Substitutions in a minibinder against a Planctomycetota helix-turn-helix domain protein

The target was a helix-turn-helix domain protein from Planctomycetota, or possibly one domain of it: MSQPQLLLTVGEIAKRSQTKVHRVEYIIRSRNIQPIGWAGHARVFSRASLDRIASELSRMDTERSNPNSGRSVHAGR

The starting design was a 72-residue minibinder: SQEELERVIRELALLMVDYLMRYPFGEITFSKEDLDELEALAYIFLVSPGTITAEKLREYRRIIYEIIARAQ

Folding the sequences together gives this model.
């Protein structure tokens, strides 16, 4: 444990990730990312959550730009 | 009640997120004005939910549903 606990709201995550807050919220909900606590009325997330959300946003943008990149194995049906 | 207020705020925030995420895929169309307003409202609900009074929530809810109705 070499650095202080970083406490981040959705707004701060969006700012650091250079994206809109609704995109951050979408990832939090779709990946079931839990806050580590509350600061008054605002959910608070960890640095690990920030890094994961940023990674998921980048992945989503790549998939959106290349909709056929997600190859599927035809299993029938 | 305060718990009911927070629940409605959360429900409306999630509704706005769902509609805003559909826009880039062409599944939903918004006018420029409506898109800008919905994004601004989503920001308030997600970033500063504690600033939303019962009176403001009533007004924002009406605006949100009007935007959504026009989008369909």
């Amino acid at each position: 444990m070499s650095q202080p606990q970083l406490l981040l709201t959705v707004g701060e995550i969006a700012k650091r990730s250079q994206t809109k807050v609704h995109r951050v919220e979408y990832i939090i909900r779709s990946r079931n990312i839990q806050p580590i606590g509350w600061a008054g009325h605002a959910r608070v997330f960890s640095r690990a959550s920030l890094d994961r959300i940023a990674s998921e946003l980048s992945r989503m943008d790549t998939e959106r730009s290349n909709p056929n990149s997600g190859r599927s194995v035809h299993a029938g049906r | 009640s305060q718990e009911e207020l927070e629940r409605v705020i959360r429900e409306l925030a999630l509704l706005m997120v769902d509609y805003l995420m559909r826009y880039p895929f062409g599944e939903i169309t918004f006018s420029k004005e409506d898109l800008d307003e919905l994004e601004a409202l989503a920001y308030i609900f997600l970033v500063s939910p504690g600033t939303i009074t019962a009176e403001k929530l009533r007004e924002y809810r009406r605006i949100i549903y009007e935007i959504i109705a026009r989008a369909q």

All structures and binding outcomes described here came from prediction, and none was measured.

The first mutant, Y19W, probably left the binder holding the target more tightly. Position 19 lay in the binder's first helix, and neither tyrosine nor tryptophan made steady contact with the target. The larger ring may have improved the binder's own packing, but the contacts did not explain the gain. This mutant became the parent, the design on which further substitutions were made.

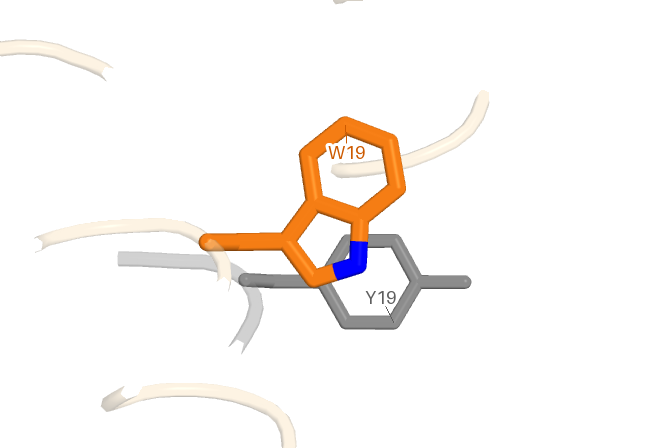
Y19W, with no target residue near enough to draw; in close-ups the old side chain is gray, the new one orange and target residues blue. These views use one predicted model apiece and draw its polar contacts as dashes; the description keeps to bonds found in a majority of the models.

According to the model, F25N/Y43D/L46F likely weakened binding greatly. In the parent, Phe25 in the first helix rested against target Arg64, while in the second helix Tyr43 met target Val21, and Leu46 met target Val21, His22 and Glu25. The mutant could not be placed reliably on the target. Trading two aromatic rings for small polar groups may have removed useful packing, although the three effects could not be separated here.

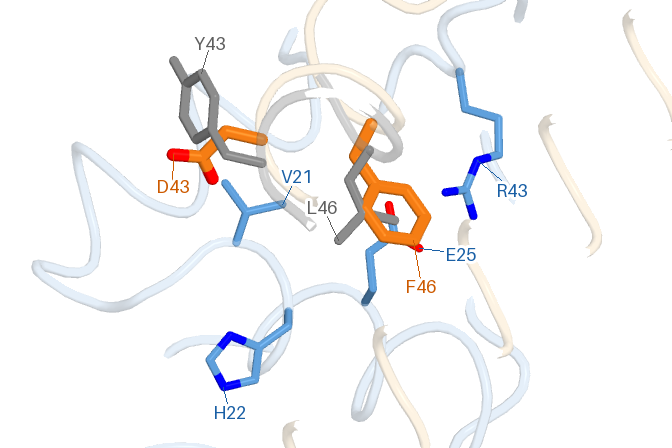
L46F and Y43D beside target Val21, His22, Glu25 and Arg43.

L20I was flagged for a possible large loss of affinity. Leu20, in the binder's first helix, lay against target His22. Isoleucine kept that contact, but the binder shifted on the target. The two side chains are equal in size and similarly hydrophobic, so shape was the likely problem: isoleucine branches next to the backbone, which restricts how it can sit in a helix.

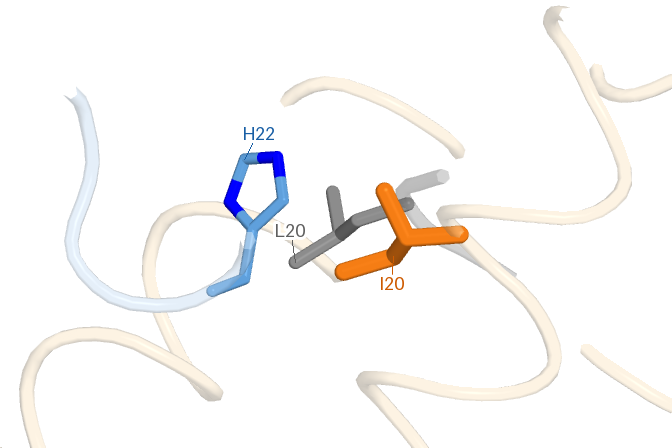
L20I beside target His22.

For V17T/F25Q/A42Y, the computed change in binding was a large decrease. In the parent, Val17 of the first helix nestled among target His22, Glu25 and Tyr26, Phe25 met target Arg64, and Ala42 of the second helix just grazed target Val21. No convincing complex emerged for the mutant. A hydroxyl in the packed site at 17, the lost ring at 25 or crowding at 42 could each have contributed.

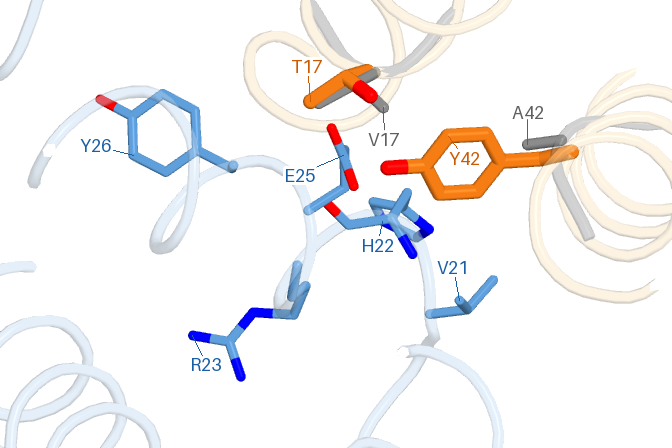
V17T and A42Y overlaid on the parent's pose, with target Val21, His22, Arg23, Glu25 and Tyr26.

With E6G/L20Y/F25Y, modelled binding moved sharply downward from the parent's. Binder Glu6, early in the first helix, had lain against target His41 and hydrogen-bonded to it, and glycine has no side chain to do either. The tyrosines added bulk and polarity where binder Leu20 had met target His22 and binder Phe25 had met target Arg64. The mutant's placement was uncertain, and no single substitution could be blamed.

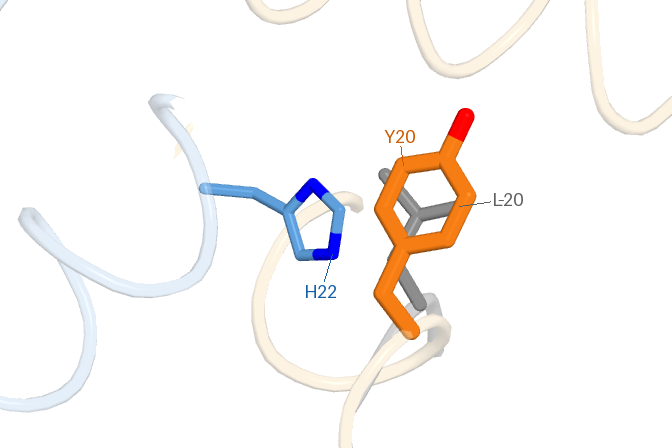
L20Y overlaid on the parent's pose, with target His22.

The A40R mutant was expected to bind far less avidly than the parent. Ala40, in the binder's second helix, had no lasting contact with the target, yet arginine left the model without a dependable complex. The contacts offered no explanation, though a long, charged side chain might have disturbed the binder's own fold.

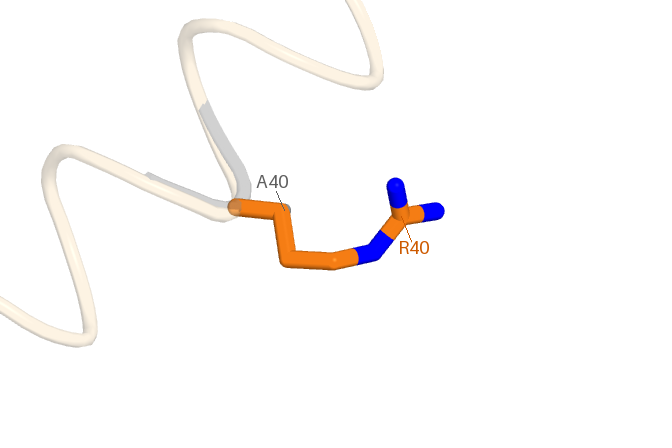
A40R overlaid on the parent's pose, with no target residue near enough to draw.

L20Y/M21Y/G50V probably loosened the binder's hold a great deal. Binder Leu20 had touched target His22, and its neighbor Met21 had reached across target His22, Arg23, Tyr26 and Met60. Gly50, in a binder loop, had no steady partner. The mutant found no well-defined position, perhaps because rigid rings could not follow a surface that suited leucine and flexible methionine, though the loop substitution may also have mattered.

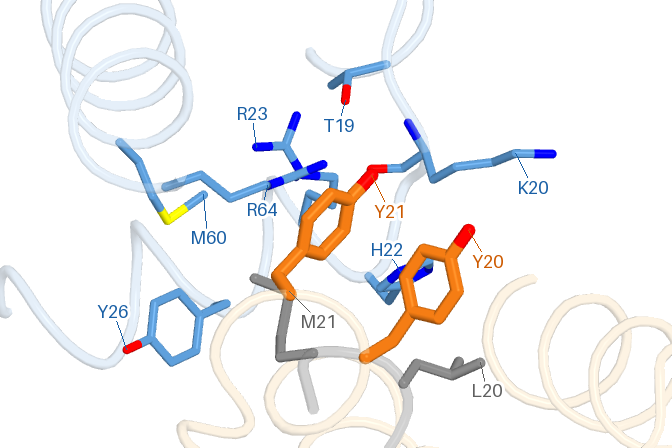
M21Y and L20Y overlaid on the parent's pose, with target residues including His22, Arg23, Tyr26 and Met60.

The model suggested that D18R greatly diminished binding. Asp18, in the parent's first helix, formed a salt bridge with target Arg29, and after the charge reversal no reliable binding mode remained. The simplest reading was that an attractive pair had become two mutually repelling arginines.

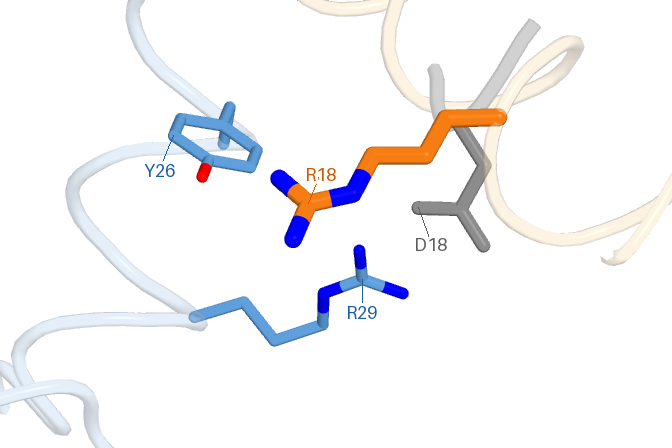
D18R overlaid on the parent's pose, with target Tyr26 and Arg29.

G50N registered in the prediction as a possible loss of affinity. Neither residue at this binder loop position engaged the target steadily, so the contacts did not account for it. Glycine adopts backbone angles that are harder for other residues, and the loop may have benefited from that freedom.

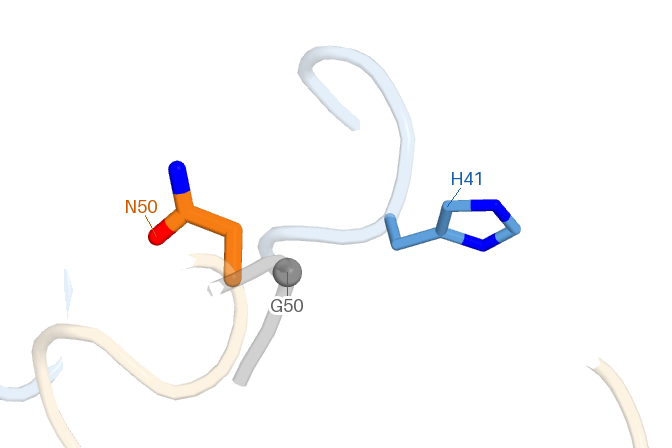
G50N, with target His41.

The predicted effect of A42G/Y43F/L46Y was a large decrease in binding. All three positions lay in the binder's second helix near target Val21, with Leu46 also reaching target His22 and Glu25, and the mutant could not be positioned with confidence. Glycine may have loosened the helix, the hydroxyl of Tyr43 may have been missed, or tyrosine may have been too large at 46.

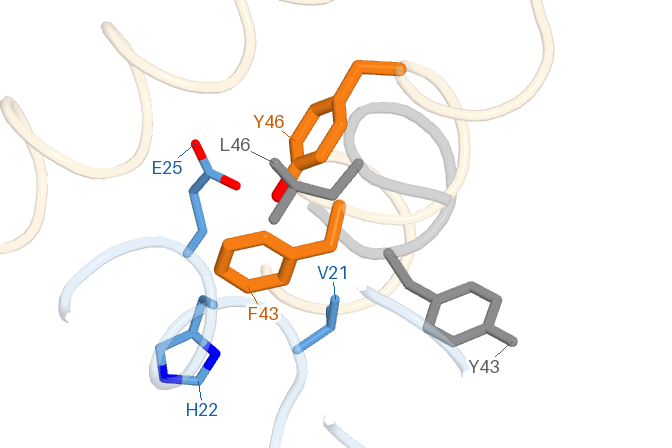
L46Y and Y43F overlaid on the parent's pose, with target Val21, His22 and Glu25.

After K56E, computed binding fell far below the parent's. Lys56 sat in the binder's third helix with no persistent target contact, yet the mutant gave no trustworthy complex. Reversing the charge might have upset interactions within the binder, but the interface contacts left the result unexplained.

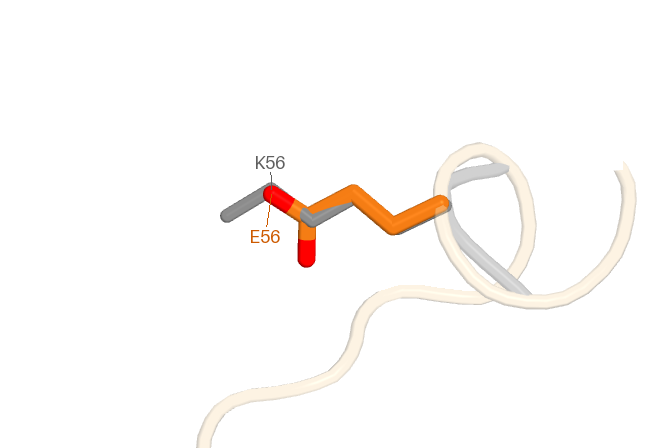
K56E overlaid on the parent's pose, with no target residue near enough to draw.

The single mutant L46F was predicted to bind much less avidly than the parent. Binder Leu46 had fitted against target Val21, His22 and Glu25, whereas phenylalanine gave no clear bound arrangement. Because the side chain stayed hydrophobic, the size and flatness of the ring were the likely trouble. This substitution alone could have sufficed for the earlier loss with F25N/Y43D/L46F.

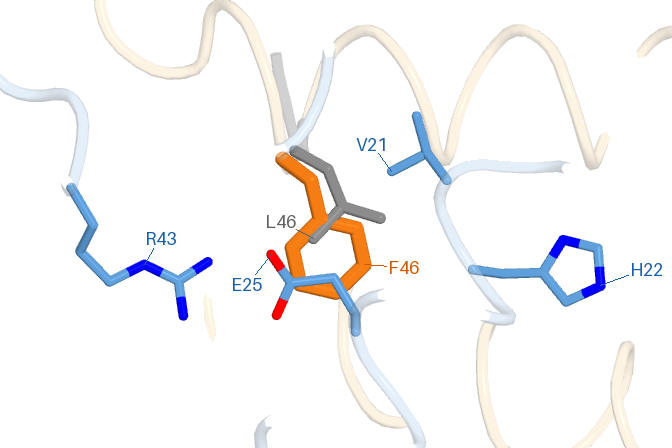
L46F beside target Val21, His22, Glu25 and Arg43.

D18T/F25W/E39D probably left binding much weaker, by the prediction. It removed the binder charge paired with target Arg29, enlarged the ring next to target Arg64, and shortened Glu39, the second-helix residue that formed a salt bridge with target Lys20 and touched target His22. With the mutant's position unresolved, the loss could not be apportioned.

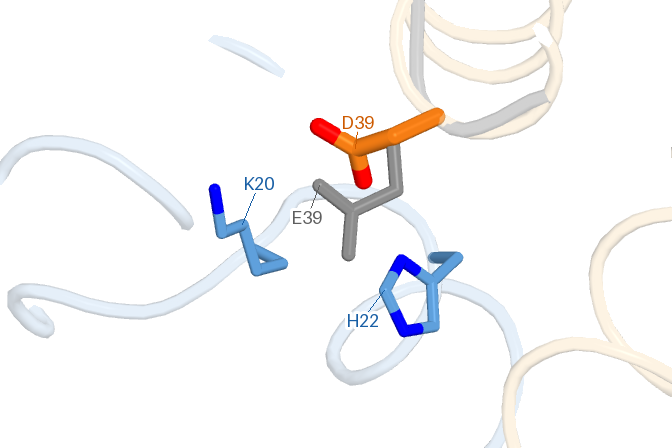
E39D overlaid on the parent's pose, with target Lys20 and His22.

Going by the model, Y43I likely reduced binding severely. The ring of binder Tyr43 had leaned on target Val21, and isoleucine yielded no credible complex. Although valine is a natural partner for aliphatic side chains, hydrophobicity alone was apparently not enough here.

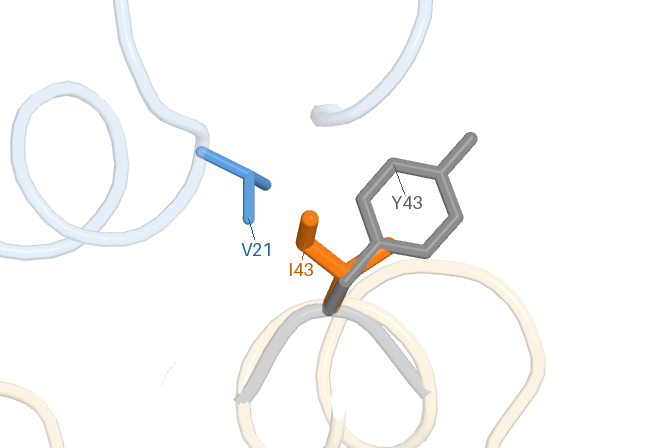
Y43I overlaid on the parent's pose, with target Val21.

On its own, E39D was marked by the model as a possible affinity loss. Binder Asp39 kept the salt bridge to target Lys20 and lay against that residue, but no longer touched target His22. Elsewhere, binder Met21 lost contact with target Met60. Since the charge was unchanged, glutamate's extra methylene seemed to matter, perhaps by letting the ion pair form without disturbing other packing.

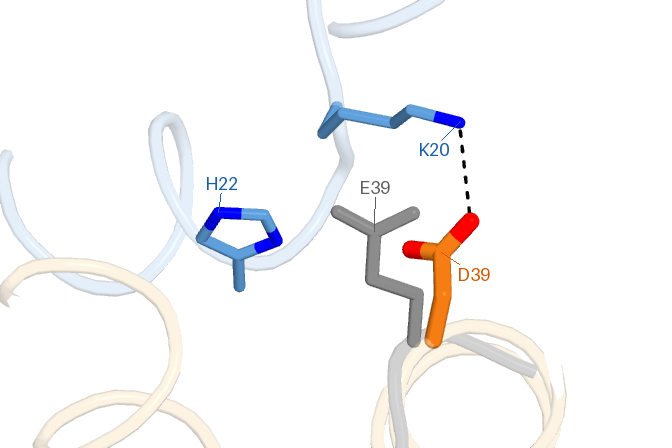
E39D beside target Lys20 and His22.

For Y43L, the calculation returned a large decrease in binding. Like isoleucine, leucine gave no secure placement once the binder's tyrosine was gone from target Val21. Moving the branch point had not helped, which suggested that the site depended on tyrosine's reach, flat face or hydroxyl. The parent still carried only Y19W.

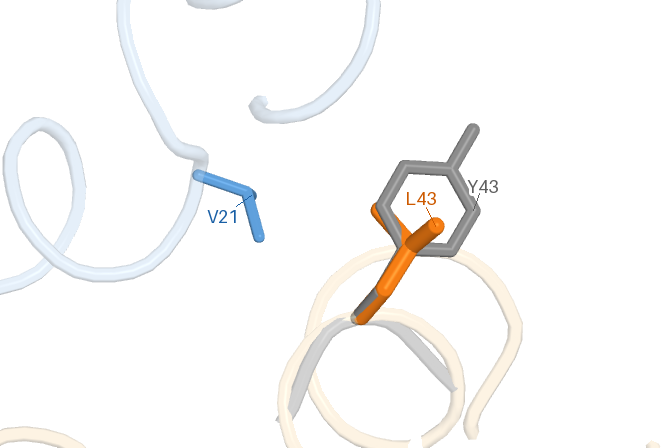
Y43L overlaid on the parent's pose, with target Val21.

With A13G/P24D/F30M, modelled binding moved sharply upward. Pro24, late in the binder's first helix, had only brushed target Arg64, whereas Asp24 hydrogen-bonded to target His22. Next to it, binder Phe25 gained packing against target Tyr26 and Met60. Binder positions 13, in the same helix, and 30, in a loop, made no steady target contact before or after.

A carboxylate is a good acceptor for a histidine ring and suits a surface bearing arginines, and removing proline may have let the helix settle closer to the target. That made P24D an attractive explanation, but it was never tested alone, and the other two could have acted through the fold. All three joined Y19W in the new parent.

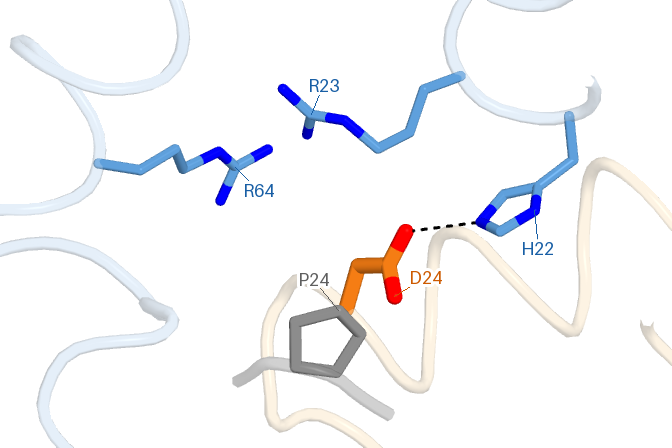
P24D beside target His22, Arg23 and Arg64.

R10Q/L14I/M21L was flagged in the prediction for a possible loss of affinity against this new parent. In the binder's first helix, Gln10 removed a positive charge near target Arg29 and Arg43 but formed no steady contact, and Ile14 kept leucine's contact with target Arg29. Leu21 still met target His22 and Tyr26 but lost Arg23 and Met60. The binder shifted, and its Phe25 came away from target Tyr26. Lost packing may have outweighed any relief of repulsion.

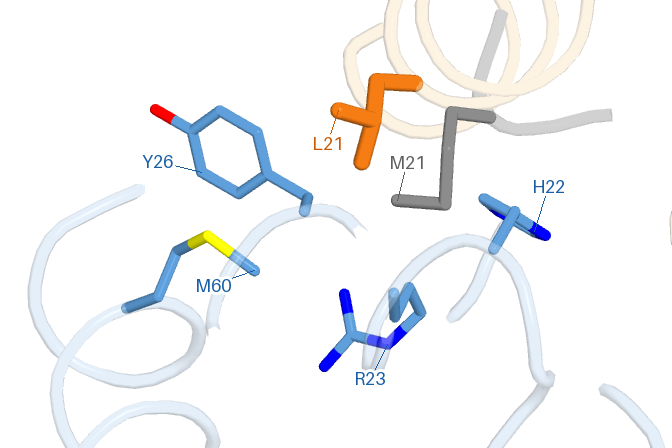
M21L beside target His22, Arg23, Tyr26 and Met60.

The R10D/M21E/Y43N mutant was expected to bind far less avidly than the parent. Binder Asp10 might have paired with target Arg29 or Arg43, but made no stable contact. Of methionine's target partners, Glu21 kept only Tyr26, while the binder's smaller, polar Asn43 still touched target Val21. A charge in the largely nonpolar site at 21 and the missing ring at 43 were both plausible causes.

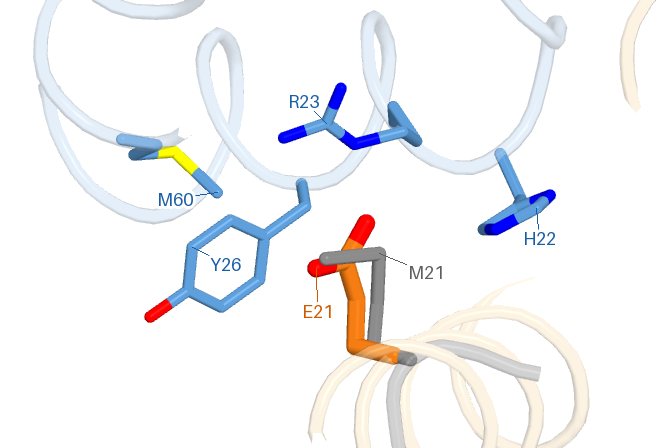
M21E beside target His22, Arg23, Tyr26 and Met60.

The best design overall was Y19W/A13G/P24D/F30M, which had a confidently modelled interface and was predicted to bind far better than the start: SQEELERVIRELGLLMVDWLMRYDFGEITMSKEDLDELEALAYIFLVSPGTITAEKLREYRRIIYEIIARAQ

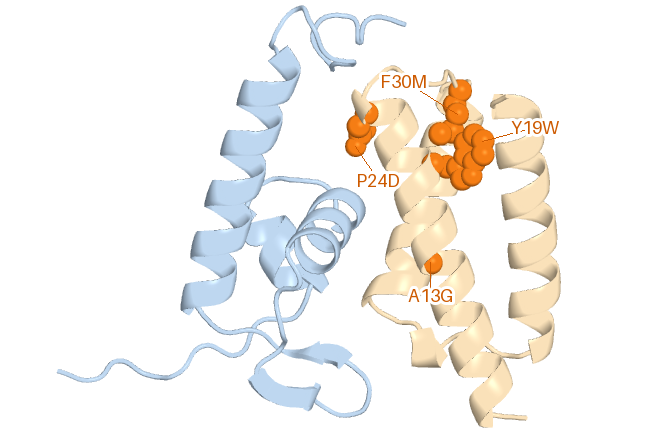
The final complex, with the target pale blue, the binder pale orange and side chains that differ from the start as orange spheres.

The predictions favored a binder that laid two helices closely over target Val21, His22, Glu25 and Tyr26. On the first helix, that meant compact Val17, leucine at 20 against target His22, long and flexible Met21 reaching to target Met60, and Phe25 against target Tyr26, Met60 and Arg64, with Leu14 on target Arg29. On the second, it meant Tyr43, Leu46 and Val47 around target Val21. Single substitutions supported the choices at 20, 43 and 46, whereas 14, 17, 21 and 25 changed only in combinations and 47 never changed.

Around that patch, the predictions favored acidic binder residues: Glu39 rather than aspartate for target Lys20, Asp24 for target His22 (introduced together with Gly13 and Met30), and Asp18, although its salt bridge to target Arg29 was not a steady feature of the final complex. They disfavored isoleucine at 20, rings at 46, aliphatic replacements at 43 and a positive charge at 18, and neither combination that removed binder Arg10 helped. Even among binder positions without steady target contact, they preferred tryptophan at 19 and the retention of Ala40, Gly50 and Lys56.